Designing an antibody Fv against a clostridial anti-sigma factor antagonist

The target is an anti-sigma factor antagonist from Clostridia, or possibly one domain of it: MRLLHKKIGNTLVIRPEGELDMSVAEPFRQGVDQLLEQHPGCDLCLDLEAVSFIDSSGLGVILGRYKKLSATRLKMSICSPRPPVKRILELSGVMRIMPVYDSLEQLAQM

The starting binder is an antibody Fv: VH: QVQLVQSGAEVKKPGSSVKVSCKASGYTISDDATHWVRQAPGQGLEWIGYIFPELDIIEYNQKFKDKATITADESTNTAYMELSSLRSEDTAVYYCARLDIDGSYWGQGTLVTVSS VL: DIQMTQSPSTLSASVGDRVTITCSASSSSGLFHWYQQKPGKAPKLLIYTADYRQSGVPARFSGSGSGTEFTLTISSLQPDDFATYYCHQWDFSRYTFGQGTKVEVK

Predicted complex (target, then binder):
Amino acid sequence: MRLLHKKIGNTLVIRPEGELDMSVAEPFRQGVDQLLEQHPGCDLCLDLEAVSFIDSSGLGVILGRYKKLSATRLKMSICSPRPPVKRILELSGVMRIMPVYDSLEQLAQM
Amino acid sequence: QVQLVQSGAEVKKPGSSVKVSCKASGYTISDDATHWVRQAPGQGLEWIGYIFPELDIIEYNQKFKDKATITADESTNTAYMELSSLRSEDTAVYYCARLDIDGSYWGQGTLVTVSS
Amino acid sequence: DIQMTQSPSTLSASVGDRVTITCSASSSSGLFHWYQQKPGKAPKLLIYTADYRQSGVPARFSGSGSGTEFTLTISSLQPDDFATYYCHQWDFSRYTFGQGTKVEVK
Repeated sequence: MRLLHKKIGNTLVIRPEGELDMSVAEPFRQGVDQLLEQHPGCDLCLDLEAVSFIDSSGLGVILGRYKKLSATRLKMSICSPRPPVKRILELSGVMRIMPVYDSLEQLAQM
Repeated sequence: QVQLVQSGAEVKKPGSSVKVSCKASGYTISDDATHWVRQAPGQGLEWIGYIFPELDIIEYNQKFKDKATITADESTNTAYMELSSLRSEDTAVYYCARLDIDGSYWGQGTLVTVSS
Repeated sequence: DIQMTQSPSTLSASVGDRVTITCSASSSSGLFHWYQQKPGKAPKLLIYTADYRQSGVPARFSGSGSGTEFTLTISSLQPDDFATYYCHQWDFSRYTFGQGTKVEVK
């Protein structure tokens, strides 16, 4: 899975595309982990602007990266979720444990 | 294609234990929760618990906390549920399942009968 | 802790009837689903996130509700719809089924 990415300050921003479901969970997880290894000590933001749907496997990757980053006192956030994905993040409980920003510009002002 | 295949029916005496297996194919068992749900004859569905290996989470319904032990073996892509100290009221069909946001995938069920 | 209460427990109906099943949750958090189960078979997902039909589910099935009160409606009951229906609520910490509603031939 090709993952567009960039840094804003000390935050690695990763932008997956399409549906984050069981068909892509493993390559998505591996891609994020590889980028985190290449950028040690960075916080993580997942930019979900290009994500149309997320299932429990995709949520598991998000939560797994949260747990991994928290173990080293690094932060994780989400930006730009489309309304259907944002509803899933809210009801599943992800928004209770990490910030969700409306836009990437909101993250950059921090 | 996602499939969950369970071990066969078991007949057990009270006080014994049983271990039910659930082999997954079409996905990696570590990447999602595997649930266990039981249904006693003529009764409704009862959620027992789940294991989510990548998150290192095992959660139990409080009712089954001292009855069930849920594990997974990532090398064989198989989840397990062991029931201890079996009693006649534990007679039920036991399902493993992947309970997703927009889908559900269930094993065929395993009948566990507890009788003397 | 979280309780899911369905009403009614049993419902006698005829083909063509409008059927309404309600589910009350003791807590307003979590994703809310409806399942159908026929004798001898595993449950099948009908409605996810309160009001979205699963692929292949006929348009006569609809879900509604939010917070703690949810409804499953079958607009015109068909012979294939005689089954038991379960509501289900989950988040990452809890999964709970209602006690079920059996829809049977009048």

The site combines helices and loops of the target. Its helical part includes the nonpolar Leu59, Leu63, Ile88 and Leu91 and the positively charged Arg29, Arg65, Lys67 and Arg96, while loops supply Met22, Phe53 and Asp55. Binder residues carry H: for the heavy chain or L: for the light chain, and residues without a prefix belong to the target. Numbering runs sequentially along each chain and follows no antibody scheme.

Every structure and outcome here comes from computation, with nothing measured in a laboratory. Each variant is built on the baseline, the best design so far, and compared with it.

1. What happens when L:phenylalanine 92, in CDR-L3, is changed to tyrosine? The variant ranks lower. L:Phe92 rests against Leu59, Leu63 and Ser92, whereas the tyrosine version cannot be placed reliably on the target. The added hydroxyl may be awkward beside the leucines, though that is only an inference. The baseline keeps phenylalanine.

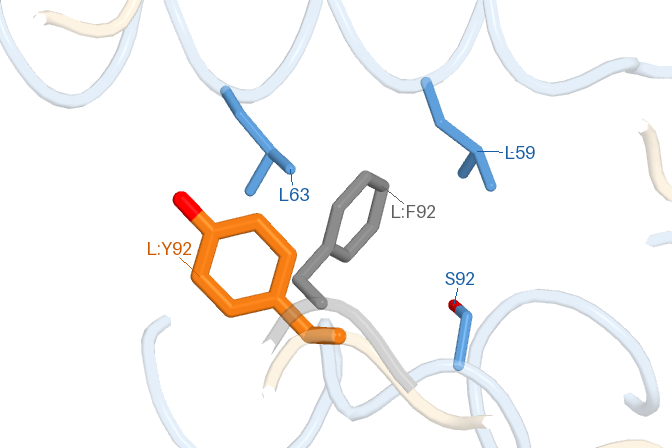
L:Phenylalanine 92 to tyrosine near Leu59, Leu63 and Ser92, with the old side chain gray, the new one orange and target residues blue. Here and below, any dashes link polar atoms that lie close in one sampled model; the discussion ignores those that don't recur across predictions.

2. How does the design fare with H:tyrosine 105 to lysine in CDR-H3 and L:leucine 31 to isoleucine in CDR-L1? Predicted affinity is lower, and neither is kept. In the baseline, H:Tyr105 lies against Met22, and L:Leu31 against Leu91 and Ser92. Lysine trades a ring for a flexible, charged chain, and isoleucine branches closer to the backbone. Either could disturb packing, but the variant's position is too uncertain to tell.

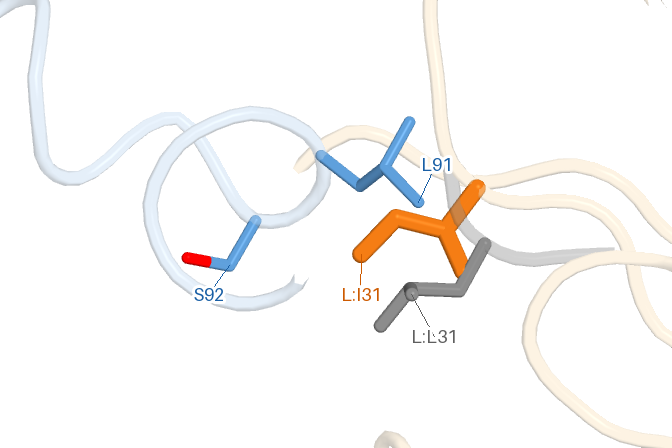
L:Leucine 31 to isoleucine, shown with Leu91 and Ser92.

3. What follows from H:aspartate 100 to glycine in CDR-H3, together with L:phenylalanine 92 to isoleucine? The pair ranks lower and is dropped. Although H:Asp100 sits near the like-charged Asp55, it hydrogen-bonds to the side chain and backbone of Ser56. Glycine gives up those bonds and may loosen the loop, while isoleucine removes the ring beside Leu59 and Leu63. No dependable complex emerges, and the two effects cannot be separated.

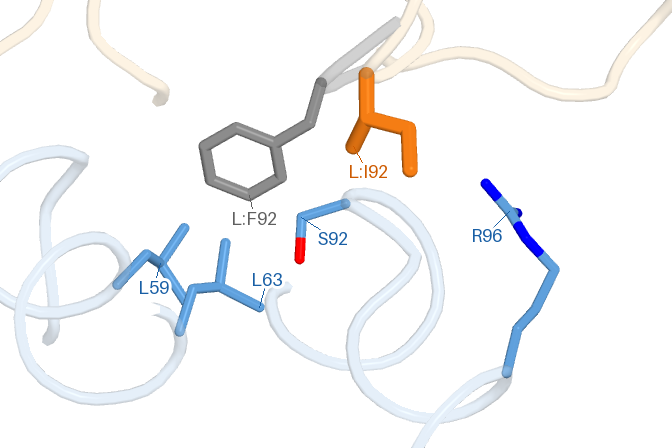
L:Phenylalanine 92 to isoleucine, laid onto the baseline pose beside Leu59, Leu63, Ser92 and Arg96.

4. What if L:leucine 31 goes to lysine and L:phenylalanine 92 to methionine? This variant ranks below the baseline, which stays unchanged. Both original side chains cover largely nonpolar surface around Ser92. Lysine would bring a charge next to Leu91, and methionine lacks a ring's flat, rigid face. The model settles on no clear arrangement, so either or both may be responsible.

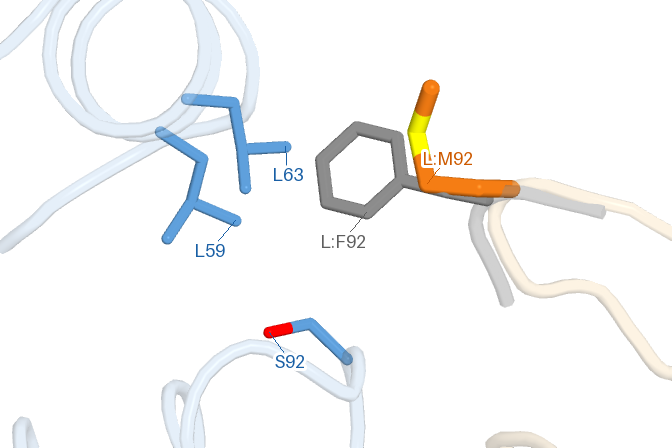
L:Phenylalanine 92 to methionine, overlaid on the baseline pose with Leu59, Leu63 and Ser92.

5. How does H:aspartate 56 to leucine, in CDR-H2, compare? It lowers predicted affinity. H:Asp56 forms a salt bridge with Lys67, which leucine cannot do, and the variant has no trustworthy placement. This single replacement suggests that the charge pair helps hold the binder, and aspartate stays.

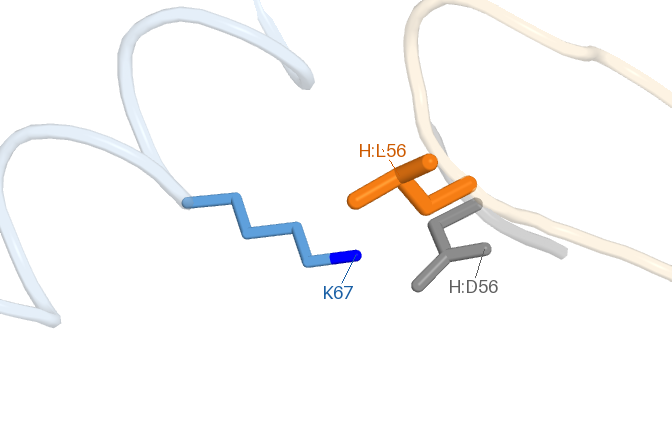
H:Aspartate 56 to leucine, superimposed on the baseline pose next to Lys67.

6. What comes of L:serine 29 to glutamate in CDR-L1, with L:aspartate 91 to asparagine in CDR-L3? The variant ranks higher. L:Ser29 makes no consistent contact, but L:Glu29 forms a salt bridge with Arg96. L:Asn91 gives up the aspartate's bridge to that same arginine while still touching Ser92. Elsewhere, L:Phe92 gains a backbone hydrogen bond with Ser92, H:Tyr27 meets Met22, and H:Asp102 comes near the like-charged Asp55. Arg96 may be better served from the new position, but neither replacement is tested alone. Both enter the baseline.

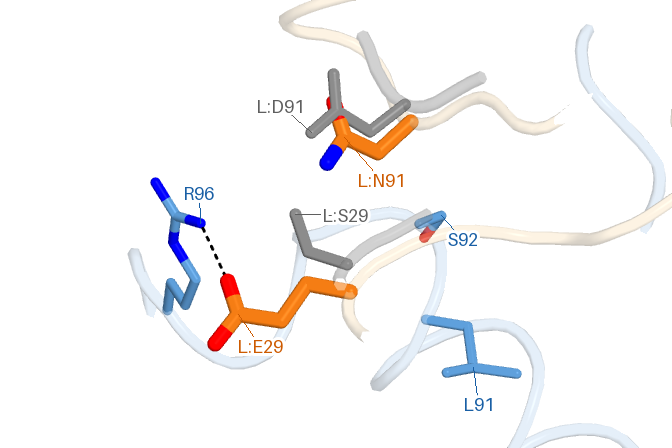
L:Aspartate 91 to asparagine and L:serine 29 to glutamate, with Leu91, Ser92 and Arg96.

7. What is the effect of H:aspartate 102 to arginine, in CDR-H3? Predicted affinity is far higher. The aspartate touches Phe53 but holds a negative charge close to Asp55. Arginine keeps the Phe53 contact and forms a salt bridge with Glu19. Turning repulsion into attraction among these acidic loop residues probably explains the gain, which comes even though H:Arg98 loses its hydrogen bond to Ser57. H:Arg102 is carried forward.

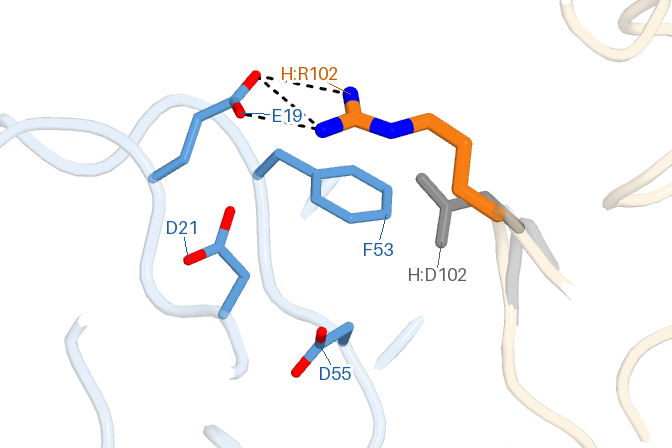
H:Aspartate 102 to arginine among Glu19, Asp21, Phe53 and Asp55.

8. Next door, what does H:isoleucine 101 to phenylalanine do? The design ranks far lower. H:Ile101 fits against Phe53, Asp55 and Ile88, and the ring keeps these neighbors while adding Ile54 and Leu59. Meanwhile H:Leu55 loses touch with Gly60, and contacts around Ser57 rearrange. The larger side chain may displace the binder, although the contacts alone do not explain so large a fall. Isoleucine remains.

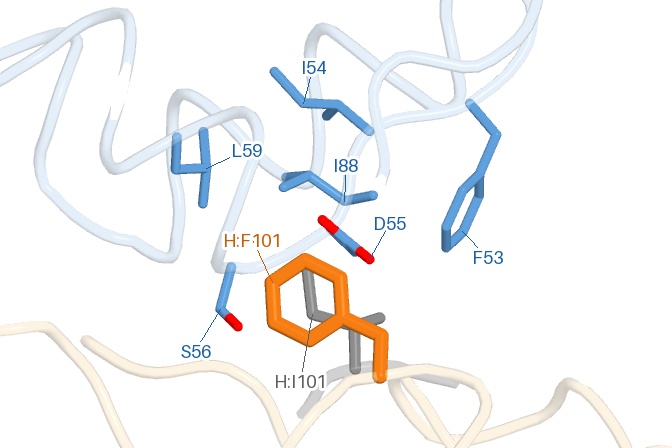
H:Isoleucine 101 to phenylalanine, surrounded by Phe53, Ile54, Asp55, Leu59 and Ile88.

9. Where does the design land with H:tyrosine 27 to isoleucine in CDR-H1 and L:leucine 31 to arginine? It ranks far lower, and both are discarded. H:Tyr27 leans on Met22, and L:Leu31 now lies against Ile88, Leu91 and Ser92. Arginine would put a positive charge on that mostly nonpolar patch, near Arg87, while isoleucine may fail to reach Met22. With no credible model of the complex, neither can be singled out.

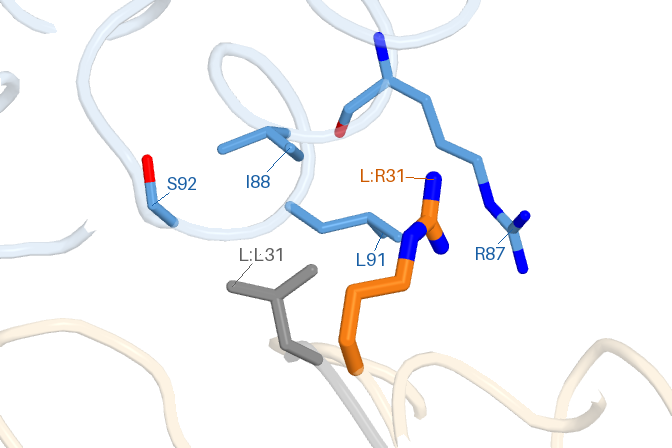
L:Leucine 31 to arginine, laid onto the baseline pose near Arg87, Ile88, Leu91 and Ser92.

10. What about H:aspartate 32 to tryptophan, in CDR-H1? Predicted affinity drops sharply, so aspartate is retained. H:Asp32 touches Met22, Ser56 and Ser57 and hydrogen-bonds to Ser56. Tryptophan loses that bond and lies along Ser56, Leu59 and Gly60. H:Leu55 also leaves Gly60, and H:Arg98 loses its salt bridge with Asp55. The bulky indole seems to crowd a spot suited to something smaller.

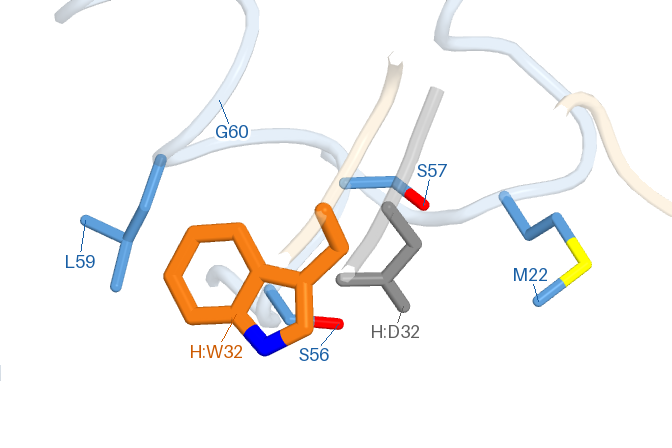
H:Aspartate 32 to tryptophan, with Met22, Ser56, Ser57, Leu59 and Gly60.

11. How does L:glycine 30 to valine, in CDR-L1, turn out? The variant ranks lower and is set aside. Both residues only graze Leu91, so the direct contact explains little. L:Glu29 gains packing against Arg96, but L:Leu31 slips off Ile88 and H:Asp32 off Ser57. Glycine may permit a loop shape that the branched valine resists.

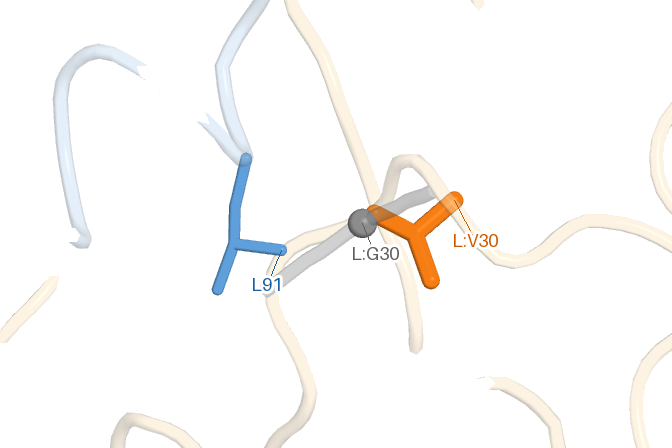
L:Glycine 30 to valine beside Leu91.

12. What happens with L:phenylalanine 92 to isoleucine on its own? Predicted affinity is lower. Isoleucine preserves the contacts with Leu63 and Ser92, including the backbone hydrogen bond, but no longer reaches Leu59. Phenylalanine appears to have the right shape to span both leucines without adding a polar group, and it stays in the baseline.

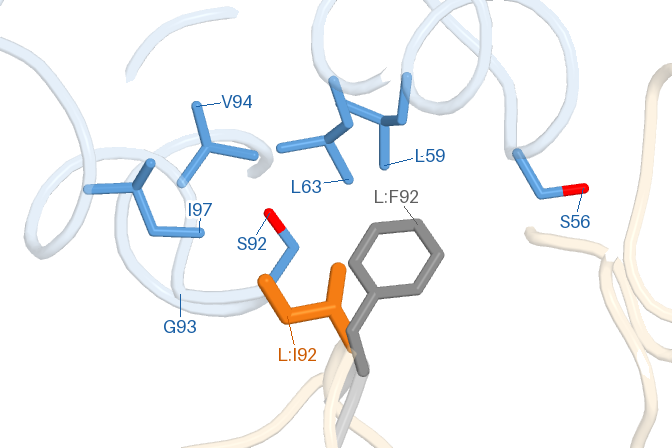
L:Phenylalanine 92 to isoleucine, with Leu59, Leu63, Ser92 and neighboring target residues.

13. What results from H:leucine 55 to tryptophan, in CDR-H2? It ranks below the baseline. Leucine sits against Gly60 and Leu63, with a backbone hydrogen bond to Lys67. Tryptophan keeps that bond, packs against Leu63, Gly64 and Lys67, and hydrogen-bonds to the backbone of Gly60. However, H:Arg98 loses its bridge to Asp55, and H:Asp100 its bond to the Ser56 backbone. The local gains may come at the cost of shifting CDR-H3, and leucine is kept.

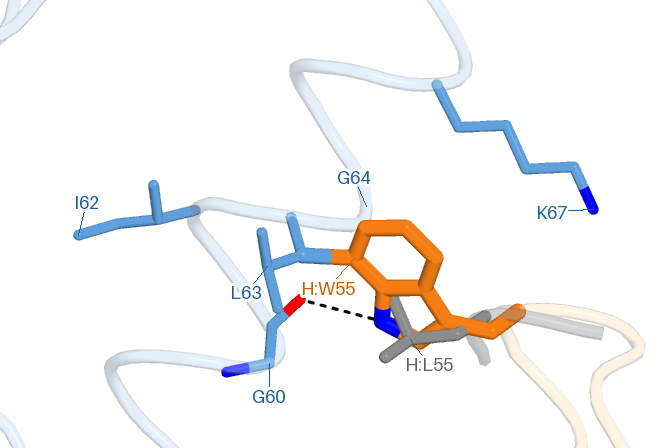
H:Leucine 55 to tryptophan, alongside Gly60, Leu63, Gly64 and Lys67.

14. How does the design respond to H:aspartate 32 to alanine? Predicted affinity falls, and the baseline stands. Alanine only brushes Ser57, giving up the packing against Met22 and Ser56 and the hydrogen bond to Ser56. New contacts from H:Asp31 and H:Asp100 apparently do not compensate. Taken with the tryptophan result, this suggests a preference for a modestly sized, perhaps polar, side chain.

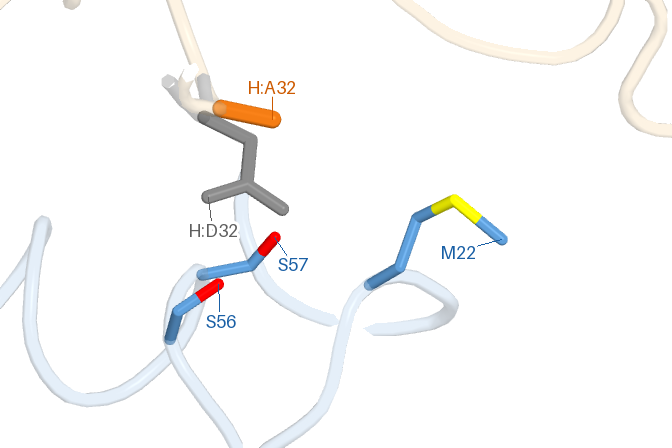
H:Aspartate 32 to alanine, near Met22, Ser56 and Ser57.

15. What does H:aspartate 31 to arginine, in CDR-H1, bring? The variant ranks higher. The aspartate touches Met22 and forms a salt bridge with Arg29. Arginine pairs with Glu26 instead and packs against Arg29 despite their shared charge. H:Ile101 gains backbone hydrogen bonds to Asp55 and Ser56, and H:Asp56 adds packing against Lys67. These changes seem to outweigh H:Tyr27 leaving Met22 and H:Asp32 leaving Ser56, whose hydrogen bond thus appears dispensable in this setting. H:Arg31 joins the baseline.

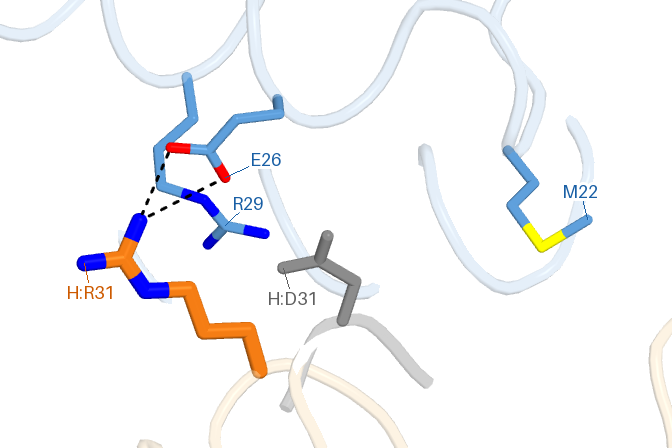
H:Aspartate 31 to arginine, with Met22, Glu26 and Arg29.

The best design overall is variant 15, which carries H:Arg31, H:Arg102, L:Glu29 and L:Asn91. It ranks far higher than the start, and its interface is predicted with confidence.

Its sequence is: VH: QVQLVQSGAEVKKPGSSVKVSCKASGYTISRDATHWVRQAPGQGLEWIGYIFPELDIIEYNQKFKDKATITADESTNTAYMELSSLRSEDTAVYYCARLDIRGSYWGQGTLVTVSS VL: DIQMTQSPSTLSASVGDRVTITCSASSSEGLFHWYQQKPGKAPKLLIYTADYRQSGVPARFSGSGSGTEFTLTISSLQPDDFATYYCHQWNFSRYTFGQGTKVEVK

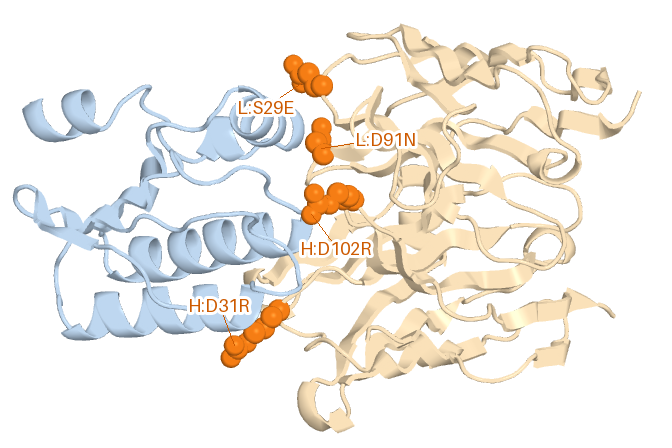
The whole final complex, with the target pale blue, the binder pale orange and the side chains that differ from the start as orange spheres.

For this target, the predictions favor charges matched to their local partners. The clearest gain comes from H:Arg102, which in the final model pairs with both Glu19 and Asp21 while resting on Phe53. Arginine is also favored at H:31, facing Glu26. Acidic side chains suit the basic residues: H:Asp56 for Lys67, L:Glu29 (tested only with L:Asn91) for Arg96, and the untested H:Glu54 for Arg65.

The nonpolar surface favors closely fitted side chains: L:Phe92 across Leu59 and Leu63, H:Leu55 against Leu63, and H:Ile101 between Phe53 and Ile88. L:Leu31 on Ile88 and Leu91, H:Tyr105 on Met22 and H:Asp100 at Ser56 also look worth keeping, though they are changed only in pairs.

The predictions argue against large rings at H:32, H:55 and H:101, even when these add contacts. They also disfavor trimming H:Asp32 to alanine, putting valine at L:30, removing the acid facing Lys67, and placing an acid at H:102 beside the target's acidic loops.